A minibinder for a JadX-like protein, substitution by substitution

The target, a JadX-like protein or one domain of it: MTSTVTNDQPATGAGSGSGSGSGSGARAEIAGLLHRYLLSLDDEELDDAWTAGLFTDDAVVAFPVSRHQGADGMAAYHRSALSAFAATQHLGSPAVVELDGPRATLRANLISTHVHHAHHALPQGSLPPLFATGTFVNGEARRTPEGWRLNLLAFRLLWADGSPPPPAR

The starting design, an 85-residue minibinder: MDKEGLNKSQLKLIERVEKFEEKNMDFVKKVFFKRTIEIWEKFLKQFEKAVKKGGKGEKKAKELQKFIEYLLEYMIWATEKFPLL

Backbone model:
């Protein structure tokens, strides 16, 4: 066998551009992490398998005023926050992904809509039925033996409409 | 706020209010509906007015104190604890 292909790439010249390391495949996988994260907030019961499929062991999720460090308790952290609402919907834009070897960044817009529980009220009246936010999502991903995983999701608040839920009683 | 005429618990509450507003009011304005903030400011004005009346305003001042305490705890929760996901 002659591996003397003289292309700019080692043995992987022009004919080897379709390998598993292609930029488009990796970008799609990384964007998929965010898409699955957002869908799961609205449609799944979150557990340790969910955490392991999306996040590294040391991942950070940082909301505007609260954050969680590490895979331990990640699902419980999200379940607790989601339980403040009767329903939620997280609509993300396509993610913009930039690769840097075994690391990547991703950026997206997010509109999050929340339906309050009917029993939530303030002393002077009921909450508006909906609470909505617009945020910028800045994330990071790393390649692992099991595939790409998020090591950071950070959310920067751009606007809000309605009022957040009151604390649990 | 003018602190003349506040009893011990009222002074403590107003000091907490002022520290909270100094740190967080810009964020609260982004997160809370305009009407909630108007109610907050109205309660603070009415409380100050009730205190200035002295004994004649004492019952109203105590009622307003309870509403202000509740709204403060709510805003602290929203600005310091709740993940805005």
């Amino acid at each position: 066998m002659t591996s003397t292909v003289t292309n700019d790439q080692p043995a992987t010249g022009a004919g080897s551009g379709s390998g598993s390391g292609s930029g488009s495949g990796a970008r799609a996988e990384i964007a998929g992490l965010l898409h699955r994260y957002l869908l799961s907030l609205d449609d799944e019961e979150l557990d340790d398998a969910w955490t392991a499929g999306l996040f590294t062991d040391d991942a950070v999720v940082a909301f505007p005023v609260s954050r969680h460090q590490g895979a331990d308790g990640m699902a419980a952290y999200h379940r607790s926050a989601l339980s403040a609402f009767a329903a939620t919907q997280h609509l993300g834009s396509p993610a913009v992904v930039e690769l840097d070897g075994p690391r990547a960044t991703l950026r997206a817009n997010l509109i999050s809509t929340h339906v309050h529980h009917a029993h939530h009220a303030l002393p002077q009246g009921s909450l508006p039925p909906l609470f909505a936010t617009g945020t910028f999502v800045n994330g990071e991903a790393r390649r692992t033996p099991e595939g790409w995983r998020l090591n950071l999701l950070a959310f920067r608040l751009l606007w809000a409409d309605g009022s957040p839920p009151p604390p649990a009683r | 706020m003018d602190k003349e005429g506040l009893n011990k618990s009222q002074l403590k509450l107003i000091e907490r209010v002022e520290k909270f507003e100094e740190k967080n009011m810009d964020f609260v304005k982004k997160v809370f509906f305009k009407r909630t903030i108007e109610i907050w400011e109205k309660f603070l004005k009415q409380f100050e007015k009730a205190v200035k009346k002295g004994g004649k305003g004492e019952k109203k001042a105590k009622e307003l104190q309870k509403f202000i305490e509740y709204l403060l705890e709510y805003m602290i929760w929203a600005t310091e604890k709740f993940p805005l996901l």

The target site included a largely nonpolar patch around Phe63, Val65, Ala81, Leu82 and Phe131, and two proline-rich loops around Pro123 and Gly162 to Pro167. The binder's tail, Phe82 to Leu85, lay on the patch, while its third helix and the loop after its first helix made most of the contacts with the target loops. All structures and binding outcomes here were computed, and none was measured experimentally.

Candidate 1. With binder Phe27 to Leu and Phe82 to Arg, predicted binding went down from the starting design. Phe27 had rested on target Val65 and Leu157, and Phe82 on target Ala81, Ala84, Phe85 and Pro165. The variant could not be placed reliably. A charge among nonpolar neighbours may have been costly, as may the smaller side chain at position 27.

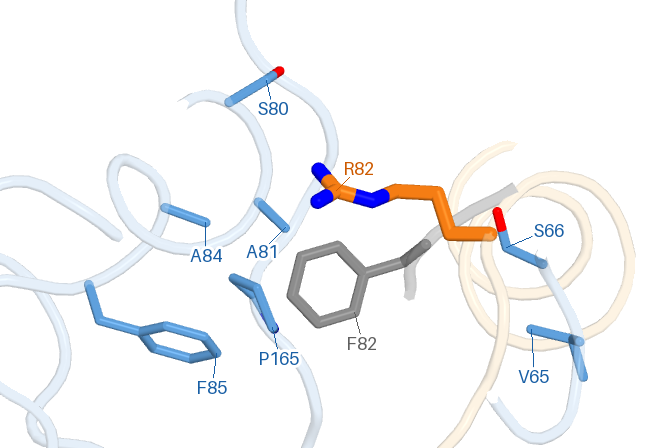
Phe82 to Arg, overlaid on the earlier design's pose, with the old side chain gray, the new one orange, and target residues including Ala81, Phe85 and Pro165 blue. In every panel, a dashed line is a polar contact in that particular model; the discussion ignores those that don't recur across predictions.

Candidate 2. Trp77 to Val with Leu85 to Trp gave a loss of predicted affinity. Binder Trp77 had hydrogen-bonded to the backbone of target Pro165 and covered Pro166 and Pro167, while binder Leu85 sat against target Phe63, Ala81 and Leu82. No dependable pose emerged. Valine may have been too short to cover the prolines, or tryptophan too bulky for the tail's site.

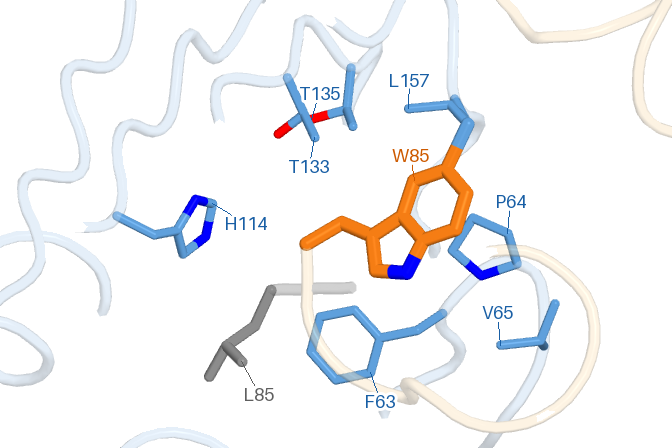
Leu85 to Trp, near target Phe63, Pro64, Val65 and His114.

Candidate 3. The predicted outcome for Trp77 to Leu with Leu85 to Phe, compared with the running best, was a loss. The same contacts were at stake, and the binding geometry was again uncertain. Both pairs removed a ring at binder position 77 and added one at 85, so the two possible costs could not be separated.

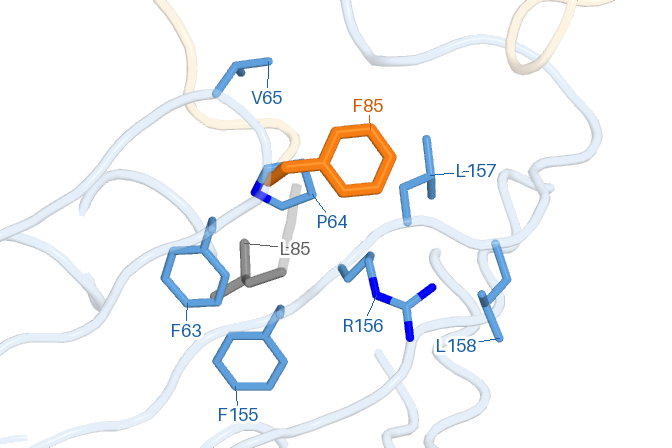
Leu85 to Phe, overlaid on the earlier design's pose, near target Phe63, Val65 and Leu157.

Candidate 4. The variant with Phe32 to His and Tyr74 to Leu was dropped, being predicted to bind worse. Both original rings had touched target Pro164. Tyr74 also hydrogen-bonded to that residue's backbone and reached target Leu122, Pro165 and Pro166. Poorer nonpolar coverage of this loop is plausible, but there was no trustworthy pose to confirm it.

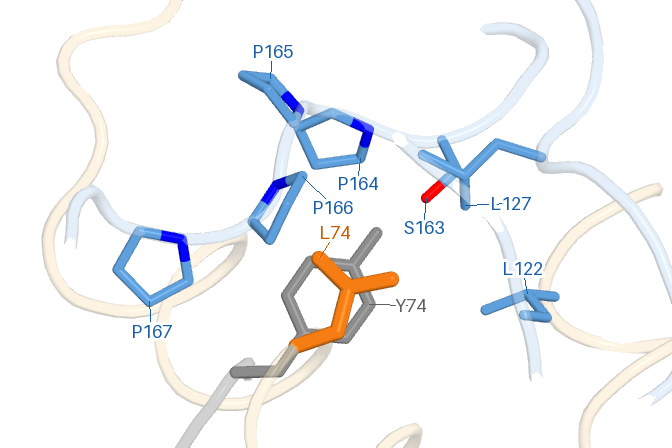
Tyr74 to Leu, beside target Leu122 and Pro164 to Pro167.

Candidate 5. The mutant with Phe32 to Tyr and Phe33 to Val was expected to bind less avidly than the running best. Binder Phe32 had leaned on target Pro164, and binder Phe33 had shared a backbone hydrogen bond with target Gly162. The new arrangement was unresolved. The added hydroxyl or valine's branching might have disturbed this close approach between loops.

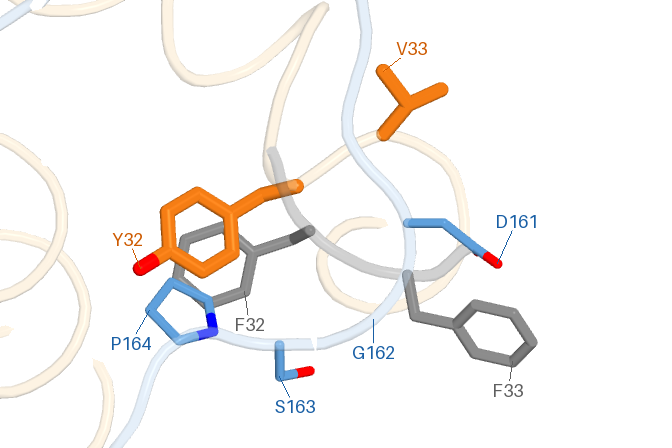
Phe32 to Tyr and Phe33 to Val, alongside target Asp161 to Pro164.

Candidate 6. With Phe43 to Thr and Leu85 to Ile, predicted binding went up, and both entered the running best. Binder Ile85 kept contact with target Phe63, Ala81 and Leu82 and added Leu41 and His78. Its backbone hydrogen bond to target His114 was absent in this model, and binder Phe82 left target Ala81. Isoleucine's shape seemed to suit the patch. Position 43 had no stable target contact before or after, but may still have contributed.

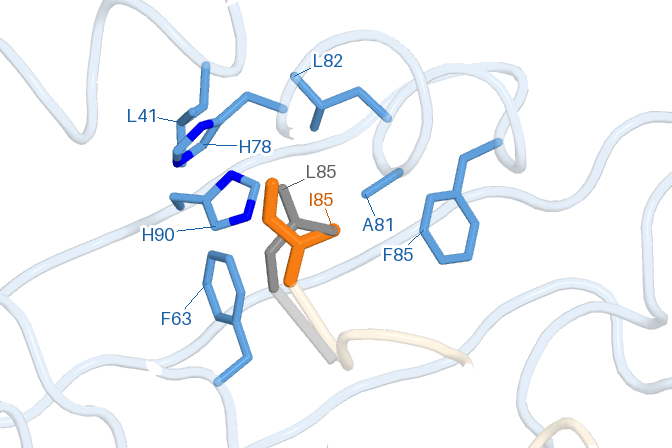
Leu85 to Ile, among target Leu41, Phe63, His78, Ala81 and Leu82.

Candidate 7. Trp77 to Val with Pro83 to Trp led to lower predicted affinity. Binder Trp77 had covered target Pro166 and Pro167, and binder Pro83 had nestled against target Phe63, Ser66, Tyr77 and Ala81. No reliable pose was obtained. Replacing compact, rigid proline may have distorted the tail, although valine at 77 had also featured in an earlier loss.

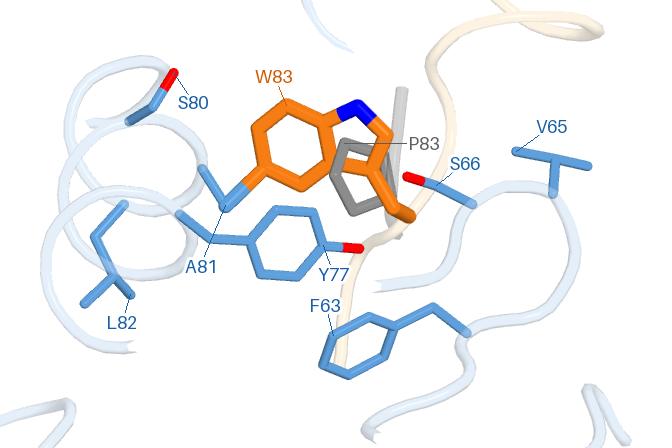
Pro83 to Trp, near target Phe63, Ser66, Tyr77 and Ala81.

Candidate 8. For Lys30 to Leu, the computed binding outcome against the running best was a wash, and lysine stayed. Both side chains, on the binder's first helix, touched target Leu157. The hydrocarbon stem of lysine probably already supplied what leucine could offer.

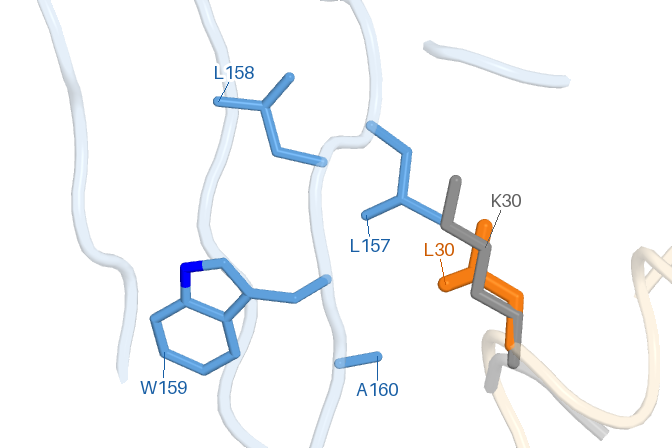
Lys30 to Leu, beside target Leu157 to Ala160.

Candidate 9. The Ala78 to Val variant showed no gain and no loss in modelled binding, and was set aside. This third-helix position touched only target Pro164 in either form, so the extra carbons found no new partner.

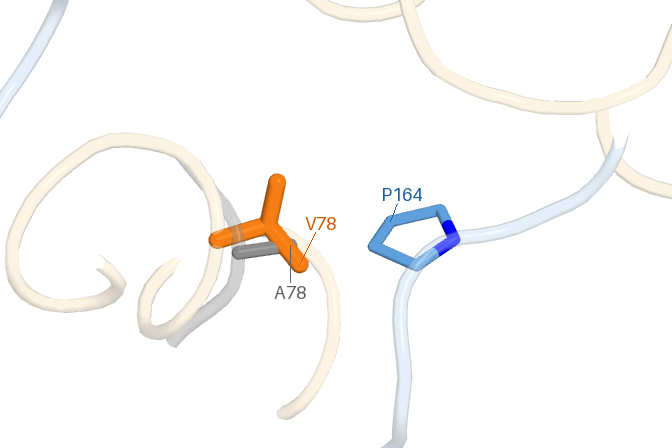
Ala78 to Val, next to target Pro164.

Candidate 10. The mutant with Phe67 to Asp and Tyr74 to Met was expected to bind about as well as the running best, which was retained. Binder Asp67 kept target Pro123 but lost Gln124. Binder Met74 kept target Leu122 and Pro166, giving up Pro164, Pro165 and the hydrogen bond. New contacts may have compensated, as binder Thr36, Leu71 and Phe82 met target Leu122, Pro123 and Ala81, respectively.

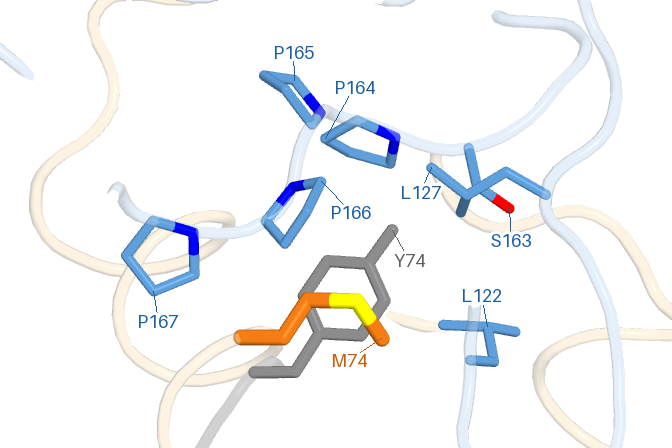
Tyr74 to Met, near target Leu122 and Pro164 to Pro167.

Candidate 11. With Phe32 to Tyr and Tyr74 to Phe, predicted binding went down sharply, leaving no credible pose. Phenylalanine could not make Tyr74's hydrogen bond to target Pro164, but methionine had lacked it too without an overall penalty. Suspicion therefore fell on binder position 32, previously against target Ser163 and Pro164, though that substitution was not tested alone.

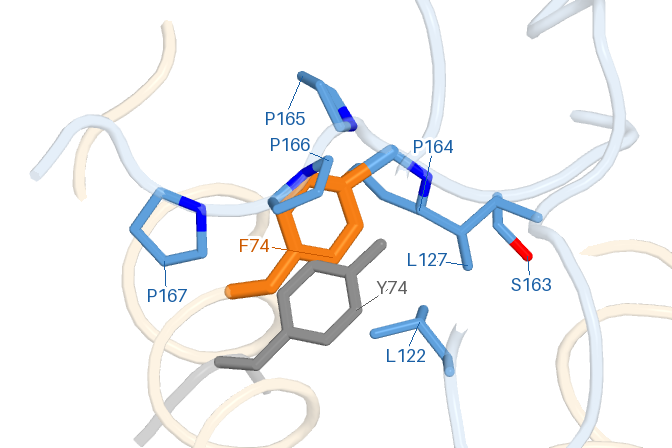
Tyr74 to Phe, with target Leu122, Leu127 and Ser163 to Pro167.

Candidate 12. Phe33 to Pro with Ala78 to Leu left predicted affinity about level, and neither was kept. Binder Pro33 touched target Gly162 and Ser163 but lost the hydrogen bonds to both, along with the contact to target Pro128. Proline has no backbone NH to donate. Binder Leu78 stayed on target Pro164. Elsewhere, binder Val31 gained target Phe131 and binder Phe67 lost target Gln124, so gains and losses may have cancelled.

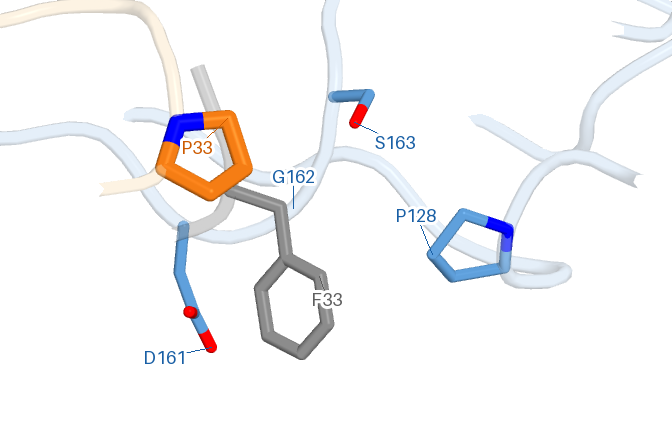
Phe33 to Pro, near target Pro128, Gly162 and Ser163.

Candidate 13. For Gln65 to Glu with Trp77 to Tyr, the predicted binding outcome was a tie with the running best, which stood. Binder position 65 made no lasting target contact either way. Tyrosine covered target Pro166 and Pro167 as tryptophan had, suggesting that either aromatic face could serve against these proline rings.

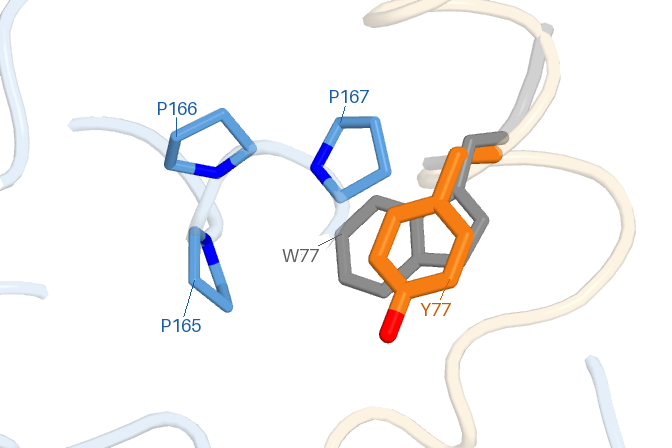
Trp77 to Tyr, beside target Pro165, Pro166 and Pro167.

Candidate 14. The Leu84 to Tyr variant was a keeper, predicted to bind far better, and became the running best. Binder Tyr84 retained target Pro64, Val65 and Phe131 and also reached Pro164. That target proline gained binder Phe82 and lost binder Ala78, while Phe82 left target Ala84. As a lone substitution, Tyr84 earned the credit, probably because its longer aromatic side chain bridged the nonpolar patch and the proline-rich loop.

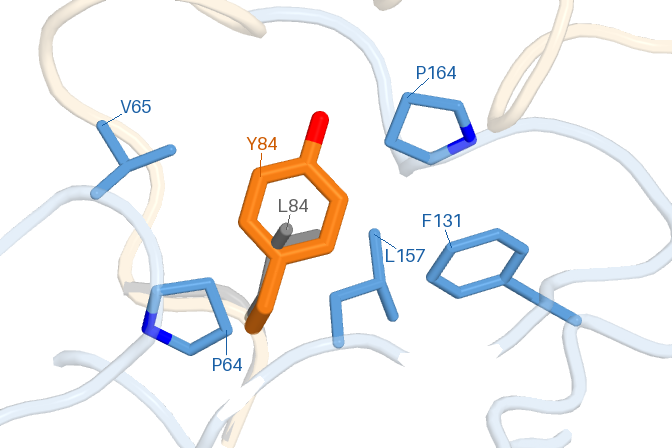
Leu84 to Tyr, among target Pro64, Val65, Phe131 and Pro164.

Candidate 15. The mutant with Phe32 to Lys and Pro83 to Thr was expected to bind far less avidly than the running best. Binder Lys32 left target Pro164 and only grazed Ala160. Binder Phe33 lost target Pro128 and its hydrogen bond to Gly162, while binder Val31 formed one with target Ala160. Binder Thr83 kept proline's contacts and added a hydrogen bond to target Ser66. The rearrangement around position 32 looked the likelier cause, though a looser tail could have contributed.

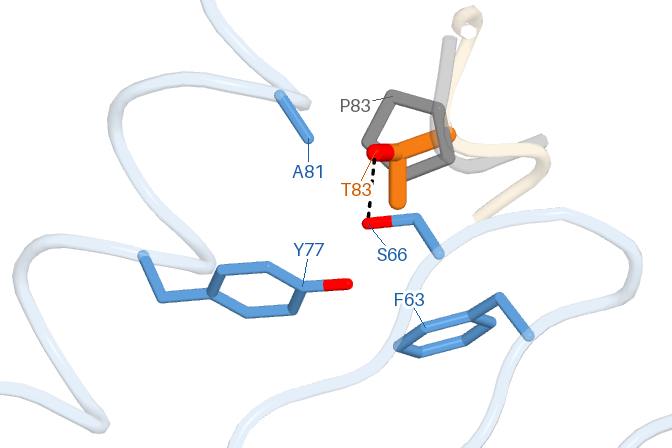
Pro83 to Thr, with target Phe63, Ser66, Tyr77 and Ala81.

Candidate 16. With Arg35 to Ser, predicted binding fell steeply. On the binder's second helix, Arg35 had only brushed target Gln124, and serine made no stable contact. Farther away, binder Tyr74 lost target Pro165 and binder Ile85 lost target His78, while binder Ala78 regained target Pro164. The local contacts did not explain so large a fall.

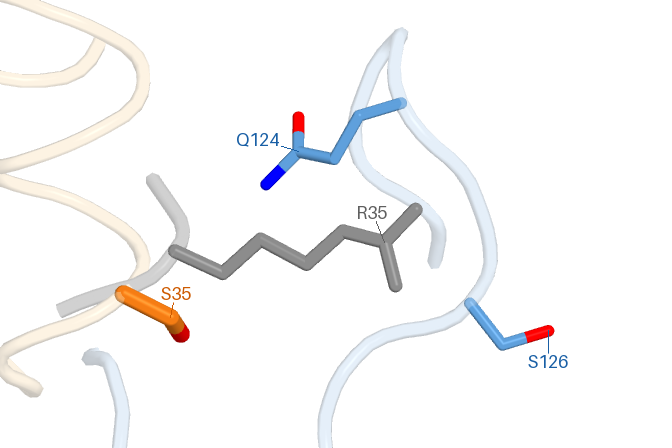
Arg35 to Ser, near target Gln124 and Ser126.

Candidate 17. Phe33 to Ala with Phe67 to Asp gave a gain in predicted affinity, and both were carried forward. Binder Ala33 lost target Pro128 but kept its backbone hydrogen bonds to Gly162 and Ser163, and binder Asp67 still touched target Pro123. Binder Arg35 now met target Pro128 and hydrogen-bonded to the backbone of Leu127, while binder Thr36 bonded to target Ser163. Removing the ring at 33 may have made room for Arg35, but neither substitution was isolated.

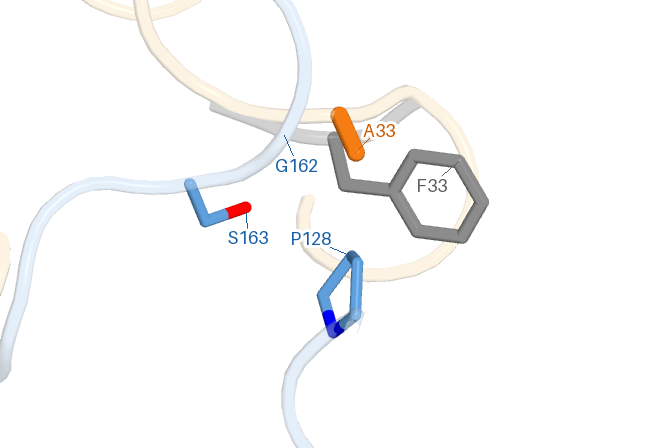
Phe33 to Ala, beside target Pro128, Gly162 and Ser163.

Candidate 18. The predicted binding outcome for Phe27 to His with Pro83 to Ile, against the running best, was a large loss. Binder His27 lost target Leu157 and scarcely reached Val65. Binder Ile83 kept proline's partners and added target Tyr77. Elsewhere, binder Phe82 gained target Phe131, and binder Thr43 lost a hydrogen bond it had by then formed with target Gln124. A polar ring probably suited position 27 poorly, though losing proline's rigidity may also have mattered.

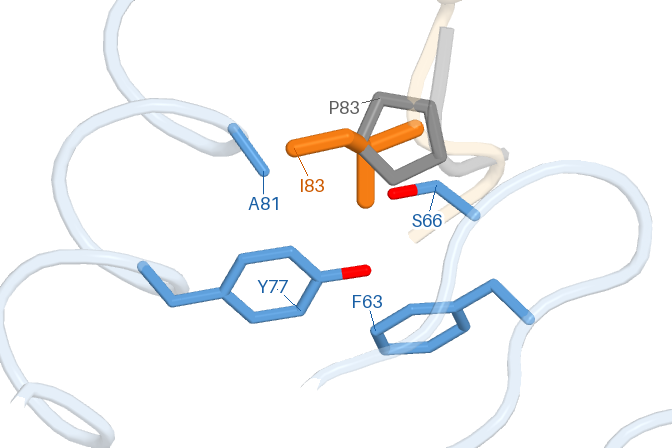
Pro83 to Ile, among target Phe63, Ser66, Tyr77 and Ala81.

The best design overall was candidate 17: MDKEGLNKSQLKLIERVEKFEEKNMDFVKKVFAKRTIEIWEKTLKQFEKAVKKGGKGEKKAKELQKDIEYLLEYMIWATEKFPYI

It carried Phe33 to Ala, Phe43 to Thr, Phe67 to Asp, Leu84 to Tyr and Leu85 to Ile. Its interface was modelled with confidence, and it was predicted to bind far better than the start.

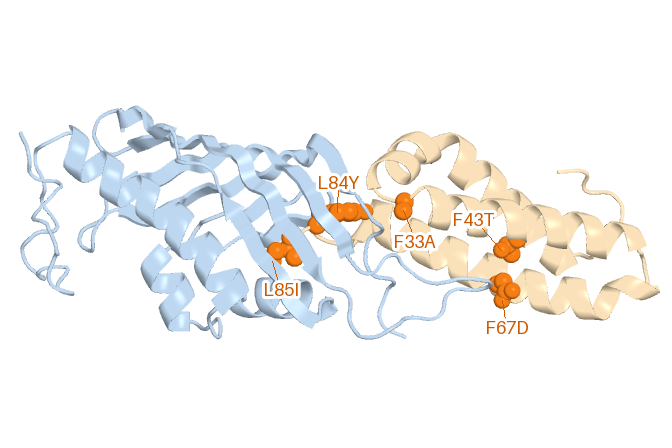
The final complex, with the target pale blue, the binder pale orange and the side chains that differ from the start as orange spheres.

Against this target, the predictions favored a binder tail fitted closely to the nonpolar patch, with Phe82, compact Pro83, aromatic Tyr84 and branched Ile85. Tyr84 had the clearest support. They also favored phenylalanine at binder position 27, against target Val65 and Leu157, and at 32, against target Pro164. Alanine sufficed at binder position 33, where the backbone made the hydrogen bonds, and arginine was strongly preferred to serine at 35. Along the target's prolines, binder position 77 accepted tryptophan or tyrosine, and 74 accepted tyrosine or, in one pairing, methionine.

Leucine at binder position 30 and extra bulk at 78 brought no predicted benefit. The predictions disfavored candidates with more polar residues at 27 or 32, arginine at 82, aliphatic residues at 77, a replacement for Pro83, or a large ring at 85. Each of those warnings came from paired substitutions, so the share of any single position remained uncertain.